# Tuning a nanobody against a DprA winged helix domain

The target is a DprA winged helix domain-containing protein from an Acidobacteriota bacterium, and the sequence here may be just one domain of it. The binding site spans two helical stretches and the loops that follow them. The binder is a nanobody of 124 residues.

Target sequence: MRPMTPTLLSAGIARDLLTLRQEFFDMPGLCLTAPQVVRLLDVPPEAADCMLTTLLQEGYLFRTTSGAYDRRYPARVES

Starting nanobody: QVQLVESGGGLVQPGGSLRLSCAASGFTPGIYSLGWFRQDPGKEREFVAALIVVIDKTAYADSVKGRFTISRDNAKNTLYLQMNNPKPEDTAVYYCARKDIIRGGPARTRIRYWGQGTQVTVSS

Folding the sequences together gives this model.
């Protein structure tokens, strides 16, 4: 299902999205499912799906054959 | 006072095994990850392995997958790195680390804590 008001939800999702992106950046080889994102960030399933879809569309993640999400490019040296 | 203390380093033969330990104390509850990093002299620290405690999820650098295993003993509040089939290129100072995940704040303000390091030398 889609969010009630995508524009209003995008502000809160944007903050949590930065957190999620950083976790994939900090941990090369990290692979997460949507339920794991729900637990990690304590967000509703719809928000987790929205964040993961955003990172897929940006080309940052790809969906594995088991339905999890993995980073498309090798991890960078941490700063 | 928060503290991470590594132990178990030393000299190991290629193909052998070694287990590193990290005793943690003084930390408050929260969402966090525990990890191992390593560093050669004159280089930046390199990620080795991590455990996200709340979801019991591990991640490994490609260079150590299948050879190293991260685990935790909750009763002893101790993190381990089991190093099987070590190679000369695994020679480094190994550091235990904790990273608190602060939801709702800027992602770049996440706090990371480090131990003193323990030397692992794999003979060539």
């Amino acid at each position: 299902m889609r969010p009630m008001t995508p524009t209003l939800l995008s502000a809160g999702i944007a903050r949590d999205l930065l957190t999620l992106r950083q976790e994939f950046f900090d941990m090369p080889g990290l692979c997460l499912t949507a339920p794991q994102v729900v637990r990690l960030l304590d967000v509703p399933p719809e928000a987790a799906d929205c964040m993961l879809t955003t990172l897929l569309q940006e080309g940052y993640l790809f969906r594995t054959t088991s339905g999890a999400y993995d980073r498309r490019y090798p991890a960078r040296v941490e700063s | 006072q928060v503290q991470l203390v590594e132990s178990g380093g030393g000299l190991v033969q290629p193909g052998g095994s070694l287990r590193l330990s990290c005793a943690a104390s003084g930390f408050t509850p929260g969402i966090y990850s525990l990890g191992w990093f390593r560093q050669d002299p004159g280089k930046e620290r390199e990620f080795v392995a991590a455990l996200i405690v709340v979801i019991d999820k591990t991640a490994y650098a490609d260079s150590v997958k299948g050879r190293f295993t991260i685990s935790r003993d909750n009763a002893k509040n101790t993190l381990y790195l089991q190093m099987n089939n070590p190679k000369p290129e695994d020679t480094a100072v190994y550091y235990c680390a904790r990273k608190d995940i602060i939801r709702g704040g800027p992602a770049r303000t996440r706090i990371r804590y480090w131990g003193q390091g323990t030397q692992v030398t794999v003979s060539s």

Numbering runs sequentially along each chain and follows no antibody scheme. All structures and binding effects here come from computed models of the complex, not from measurements.

On the target, one helical stretch runs through Arg15, Asp16, Thr19, Glu23 and Asp26. A loop from Met27 to Leu32 leads to the other, which carries Gln36, Arg39, Leu40 and Leu41 and is followed by Asp42. Each mutant makes one change to the running best, which is initially the starting nanobody.

## CDR3 along the Arg15 to Asp26 helix

The first mutant changes Pro106 to Gly, and the predicted effect is neutral. Pro106 has no consistent contact with the target, while Gly106 makes a backbone hydrogen bond to the target's Thr19. Nearby, the binder's Arg103 gains a hydrogen bond to the backbone of target Asp42, and its Gly104 gains a backbone hydrogen bond to target Arg15. Glycine may let the loop reach these partners at the cost of extra flexibility. The change is not kept.

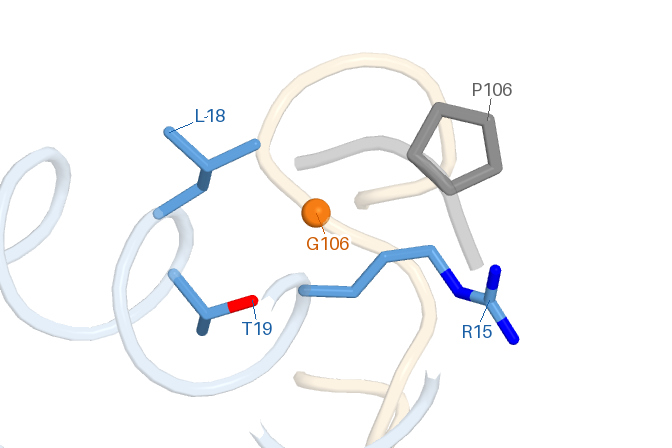
Pro106 to Gly near the target's Arg15, Leu18 and Thr19, with the old side chain in gray, the new one in orange and target residues in blue. Each close-up shows one of several predicted models, with close polar atoms joined by dashes; the text counts only contacts that most of the models share.

Changing Lys99 to Tyr has a negative predicted effect. Lys99 forms salt bridges with the target's Glu23 and Asp26, and with tyrosine the model cannot place the nanobody reliably. A bulky, neutral ring is probably a poor replacement for a flexible, positive side chain beside these carboxylates.

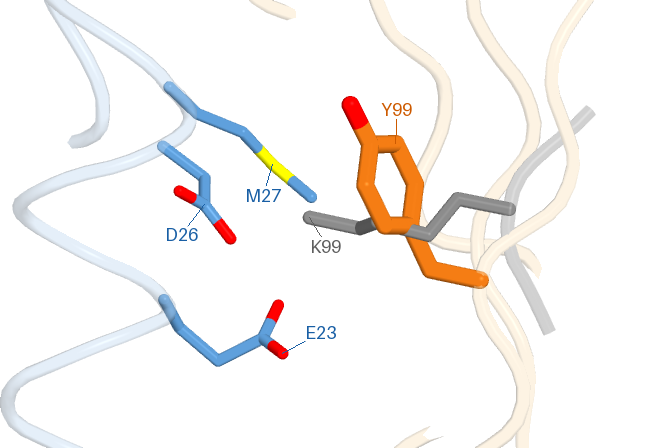
Lys99 to Tyr, with the target's Glu23, Asp26 and Met27.

## CDR2 on the central loop and the following helix

For Ala50 to Val, the predicted effect is negative. Ala50 rests against the target's Met27, which also touches the binder's Phe47 and Ile52. The valine mutant has no dependable binding geometry, so there are no new contacts to inspect. My guess is that the space around Met27 is already full and cannot take a branched side chain here.

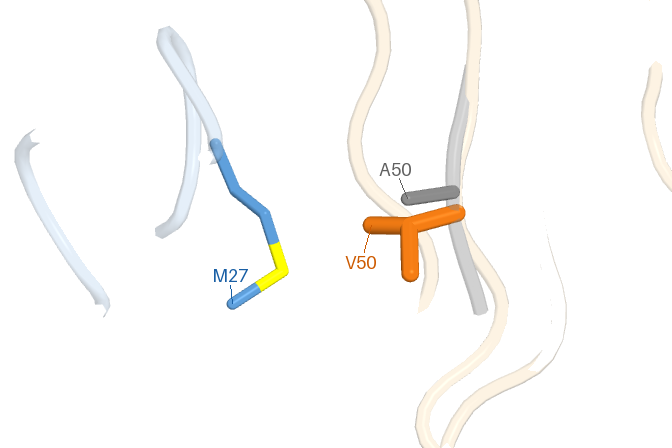
Ala50 to Val beside the target's Met27.

Trimming Ile55 to Val gives a negative predicted effect. Isoleucine lies against the target's Gln36 and Arg39, whereas valine reaches only Gln36. The binder's Lys57 picks up contact with Gln36 and its Ile101 with target Leu40, apparently without making up the loss. The carbon stem of an arginine is useful packing surface, and valine seems too short to use it.

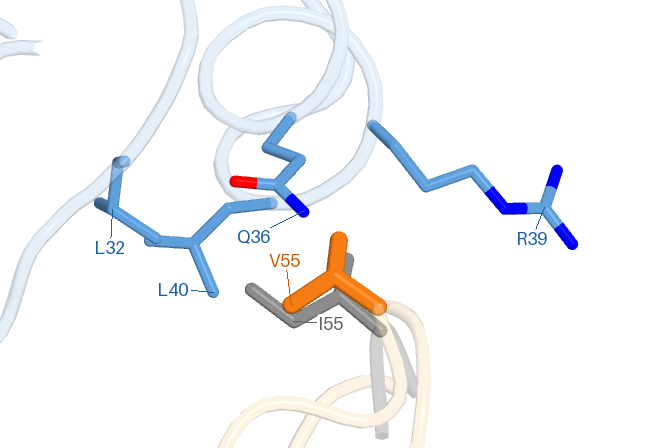
Ile55 to Val, with the target's Leu32, Gln36, Arg39 and Leu40.

With Ile52 to Ala, the predicted effect is negative. Ile52 covers the target's Met27 and Leu30, and the alanine mutant does not settle into a trustworthy pose. Shrinking the side chain likely leaves a gap over this hydrophobic patch. So far, the starting nanobody remains the running best.

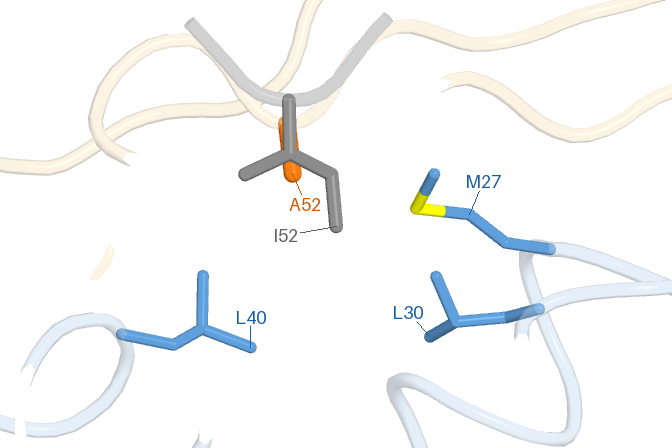
Ile52 to Ala facing the target's Met27, Leu30 and Leu40.

## Side chains facing the Gln36 to Asp42 stretch

The next mutant changes Arg103 to Leu in CDR3, with a positive predicted effect. The arginine lies against the target's Leu41 and Asp42 but forms no salt bridge with the aspartate. Leucine keeps only the Leu41 contact. A plausible reading is that this spot mainly offers hydrophobic packing, which leucine supplies without bringing an unpaired charge to the interface. Leu103 is carried forward into the new running best.

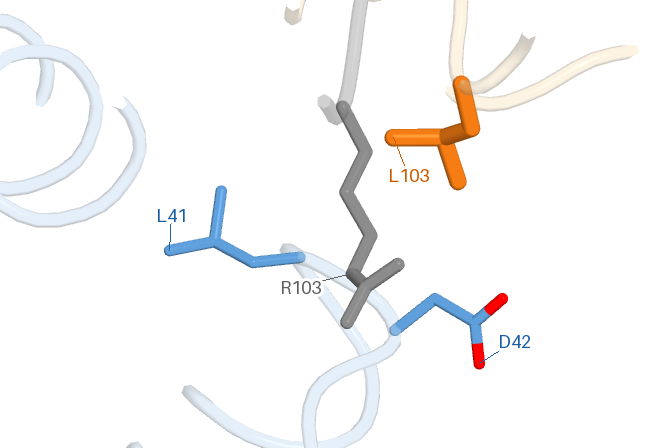
Arg103 to Leu by the target's Leu41 and Asp42, with the old binder superimposed on the new pose.

On that background, Ile55 to Arg has a strongly negative predicted effect. In place of isoleucine's packing against target Gln36 and Arg39, there is no reliable model of the complex. The new arginine would bring its charge close to Arg39, so repulsion and crowding are both possible. Taken with the valine result, this suggests the position needs an uncharged side chain of about isoleucine's size.

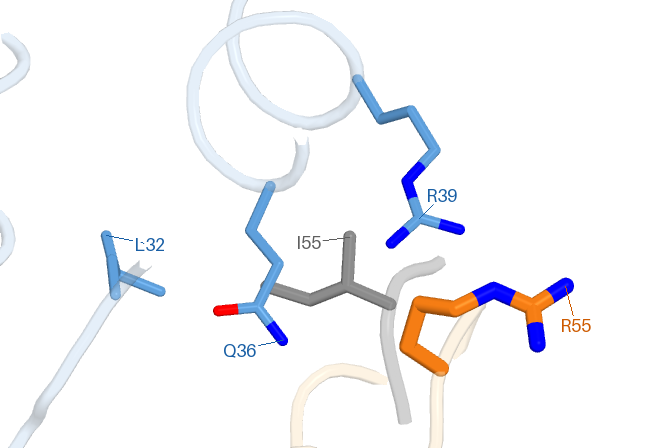
Ile55 to Arg near the target's Leu32, Gln36 and Arg39, with the mutant superimposed on the earlier design's pose.

## Around the acidic pair and the central loop

When Lys99 is changed to His, the predicted effect is strongly negative. The salt bridges to target Glu23 and Asp26 give way to a hydrogen bond with Glu23 alone. Histidine is shorter than lysine and mostly uncharged at neutral pH, so being polar does not appear to be enough here.

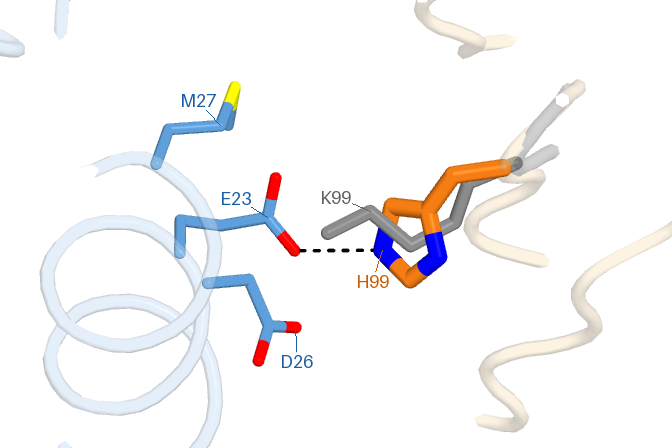
Lys99 to His, with the target's Glu23, Asp26 and Met27.

Ala59 to Thr, in CDR2, comes out neutral in its predicted effect. Alanine touches only the target's Leu30. Threonine keeps that contact, adds Met27, and hydrogen bonds to the backbone of Pro28, Gly29 and Leu30. The richer contacts bring no clear gain, perhaps because those polar groups must give up water to pair with each other. The running best keeps Ala59.

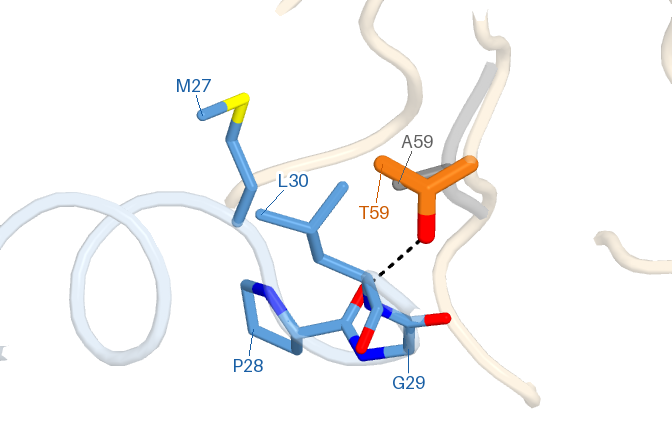
Ala59 to Thr against the target's Met27, Pro28, Gly29 and Leu30.

Reversing a charge with Lys99 to Glu produces a large negative predicted effect. The salt bridges to target Glu23 and Asp26 are no longer possible, and no convincing pose emerges. Glutamate would presumably be repelled by both residues. Tyrosine, histidine and glutamate differ widely, but all lack lysine's dependable positive charge, which is the simplest explanation for all three results.

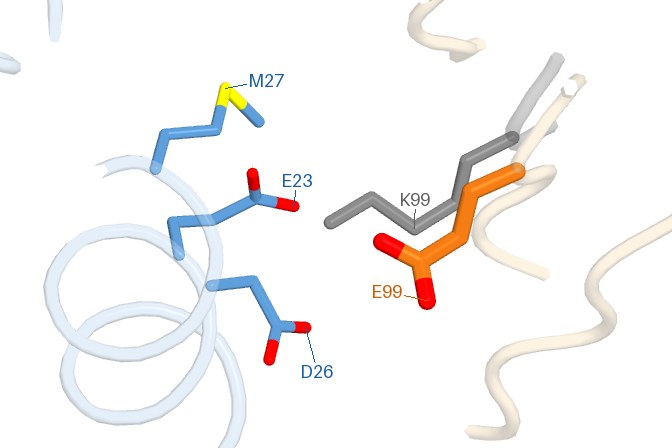
Lys99 to Glu, with the target's Glu23, Asp26 and Met27.

## The middle of CDR3 and the rim of CDR2

Pro106 to Gly comes up again, now with Leu103 present, and the predicted effect is positive. In this background Pro106 has a backbone hydrogen bond to the target's Arg15, while Gly106 has no lasting contact. Elsewhere, the binder's Ile102 gains packing on target Leu41 and its Arg108 gains a hydrogen bond to the backbone of Asp42, though its Arg110 loses a salt bridge to Asp26.

The benefit therefore seems indirect, with glycine letting the loop rearrange. The same change was neutral beside Arg103, so its value appears to depend on its neighbors. The running best now carries Leu103 and Gly106.

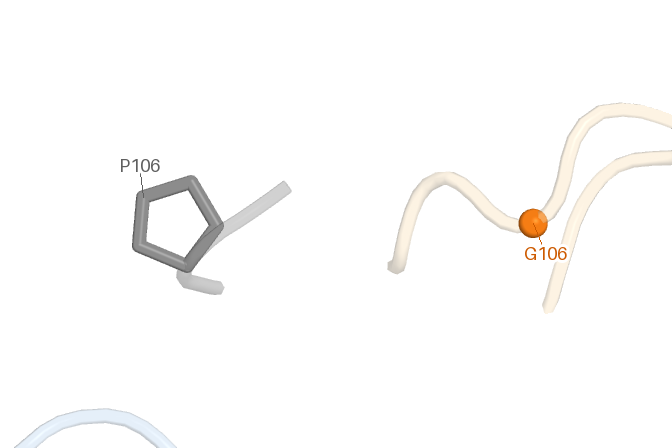
Pro106 to Gly, with the old binder superimposed on the new pose and no target residue close enough to be drawn.

Swapping Lys57 to Val leaves the predicted effect neutral. Lysine touches the target's Cys31 and hydrogen bonds to its backbone, while valine leans on Leu32 instead. The binder also gains contacts from Leu103 to Leu41 and from the Gly106 backbone to Thr19. It loses those from Ile55 to Gln36 and Ile102 to Leu41, along with Arg108's salt bridge to Asp16. These trades seem to cancel, and Lys57 stays.

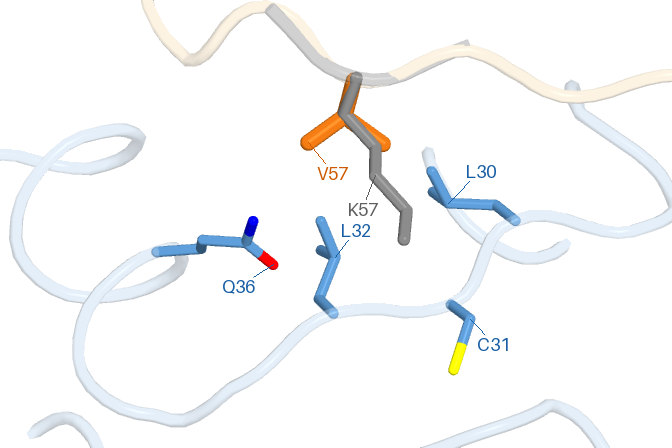
Lys57 to Val among the target's Leu30, Cys31, Leu32 and Gln36.

The predicted effect of Val54 to Ile is neutral. In the running best, valine only grazes the target's Arg39 and Leu40, and the isoleucine mutant makes a backbone hydrogen bond to Arg39. That bond needs no particular side chain, and the starting design makes it with valine. The added bulk seems to offer little and is not kept.

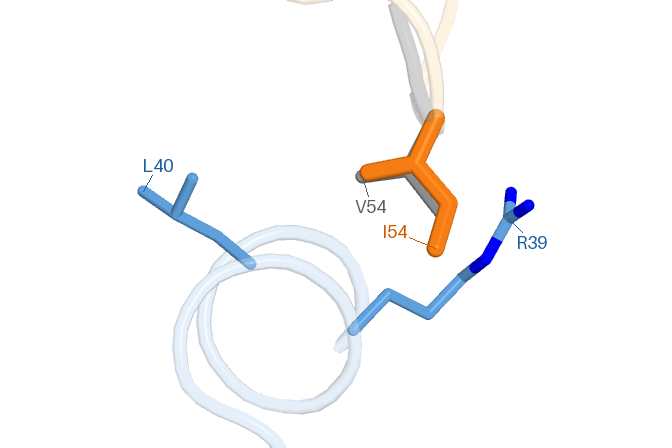
Val54 to Ile next to the target's Arg39 and Leu40.

## CDR3 between the two helical stretches

Arg108 to Lys has a strongly negative predicted effect. Arginine lies against the target's Arg15, forms a salt bridge with Asp16, and hydrogen bonds to the backbone of Leu41 and Asp42. Lysine keeps the Asp16 and Leu41 interactions but loses the others. The charge is the same, so the difference probably lies in arginine's broad, flat guanidinium group, which can engage several partners at once.

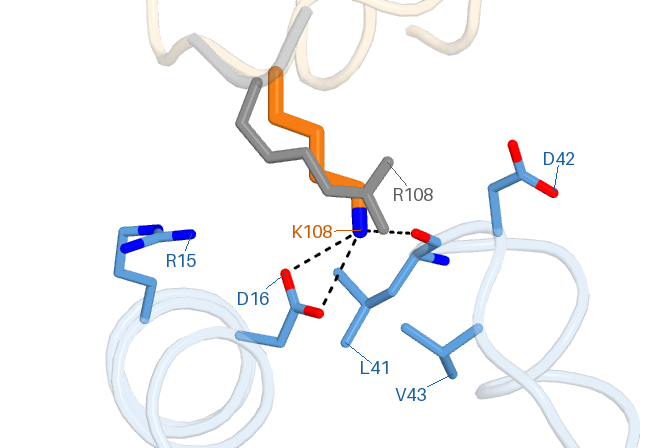
Arg108 to Lys, with the target's Arg15, Asp16, Leu41, Asp42 and Val43.

For Ala107 to Pro, the predicted effect is positive. Alanine makes no stable contact, whereas the proline ring sits against the target's Leu18, Thr19 and Gln22. The binder also gains packing from Val54 to Leu40, Ile101 to Thr19 and Leu103 to Leu41. It loses packing from Ile31 to Leu40, Lys57 to Cys31 and Ile102 to Leu41. Proline likely helps both by covering the helix surface and by steadying the loop next to Gly106. Pro107 joins the running best.

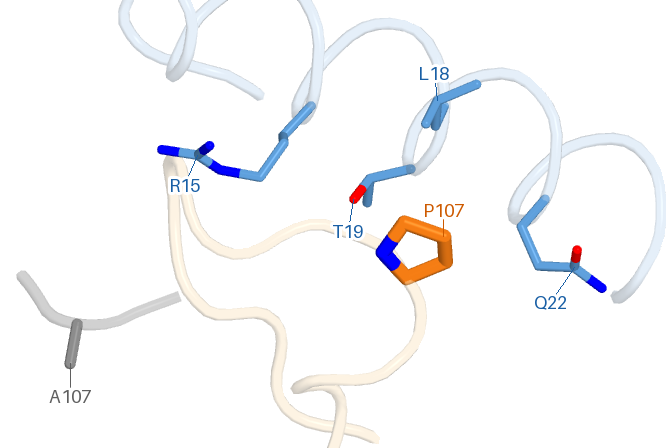
Ala107 to Pro against the target's Arg15, Leu18, Thr19 and Gln22, with the old binder superimposed on the new pose.

Changing Ile102 to Pro gives a strongly negative predicted effect. Ile102 has no persistent target contact at this stage, and proline only brushes the target's Thr19. The binder's Ile101 loses Thr19, its Pro107 loses Leu18 and Thr19, and its Arg108 moves against target Arg15, bringing like charges together. Proline's restricted backbone probably distorts the loop, so even a residue without contacts can matter. Ile102 stays.

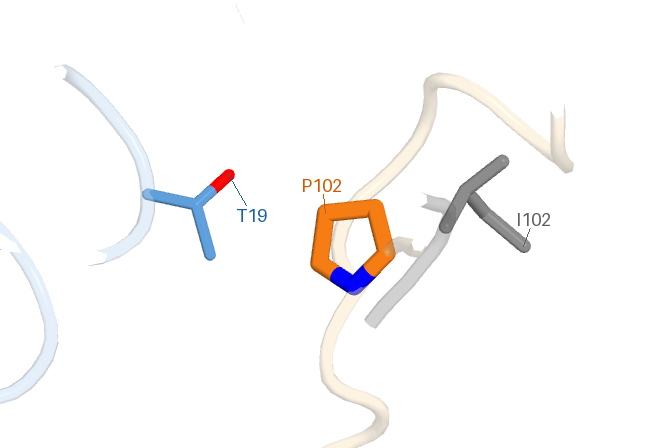
Ile102 to Pro near the target's Thr19.

## The whole interface

The best design overall combines Arg103 to Leu, Pro106 to Gly and Ala107 to Pro, all in CDR3. Its predicted binding is far better than that of the starting nanobody, and its interface is modelled with confidence.

Final nanobody: QVQLVESGGGLVQPGGSLRLSCAASGFTPGIYSLGWFRQDPGKEREFVAALIVVIDKTAYADSVKGRFTISRDNAKNTLYLQMNNPKPEDTAVYYCARKDIILGGGPRTRIRYWGQGTQVTVSS

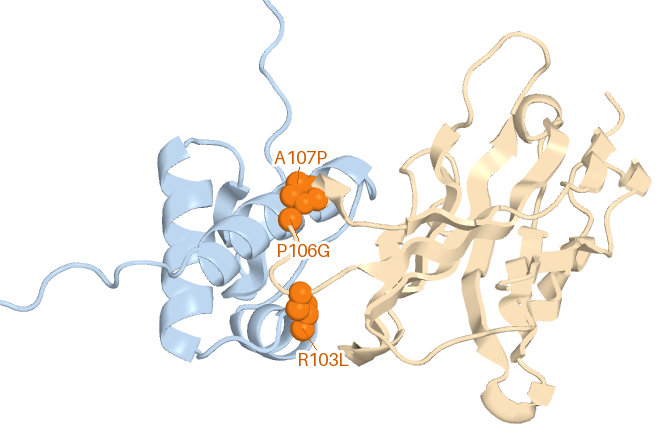
The final complex, with the target in pale blue, the binder in pale orange and the side chains that differ from the start as orange spheres.

The predictions favor positive charge facing the target's Glu23 and Asp26, supplied by the binder's Lys99 with Arg110 and Arg112 alongside. They also favor a close hydrophobic fit over target Met27 and Leu30, with a small Ala50 and a larger Ile52. Binder Ile55 suits the surface of Gln36 and Arg39, and Leu103 suits Leu41. Along the first helical stretch, the favored arrangement is a flexible Gly106 followed by Pro107 against target Leu18, Thr19 and Gln22. Arginine is preferred to lysine at binder position 108, although it is not among the final model's steady contacts.

Binder positions 54, 57 and 59 tolerate the substitutions tried, without clear gain. The predictions argue against removing the positive charge at 99, enlarging 50, shrinking 52, shortening or charging 55, and putting proline at 102.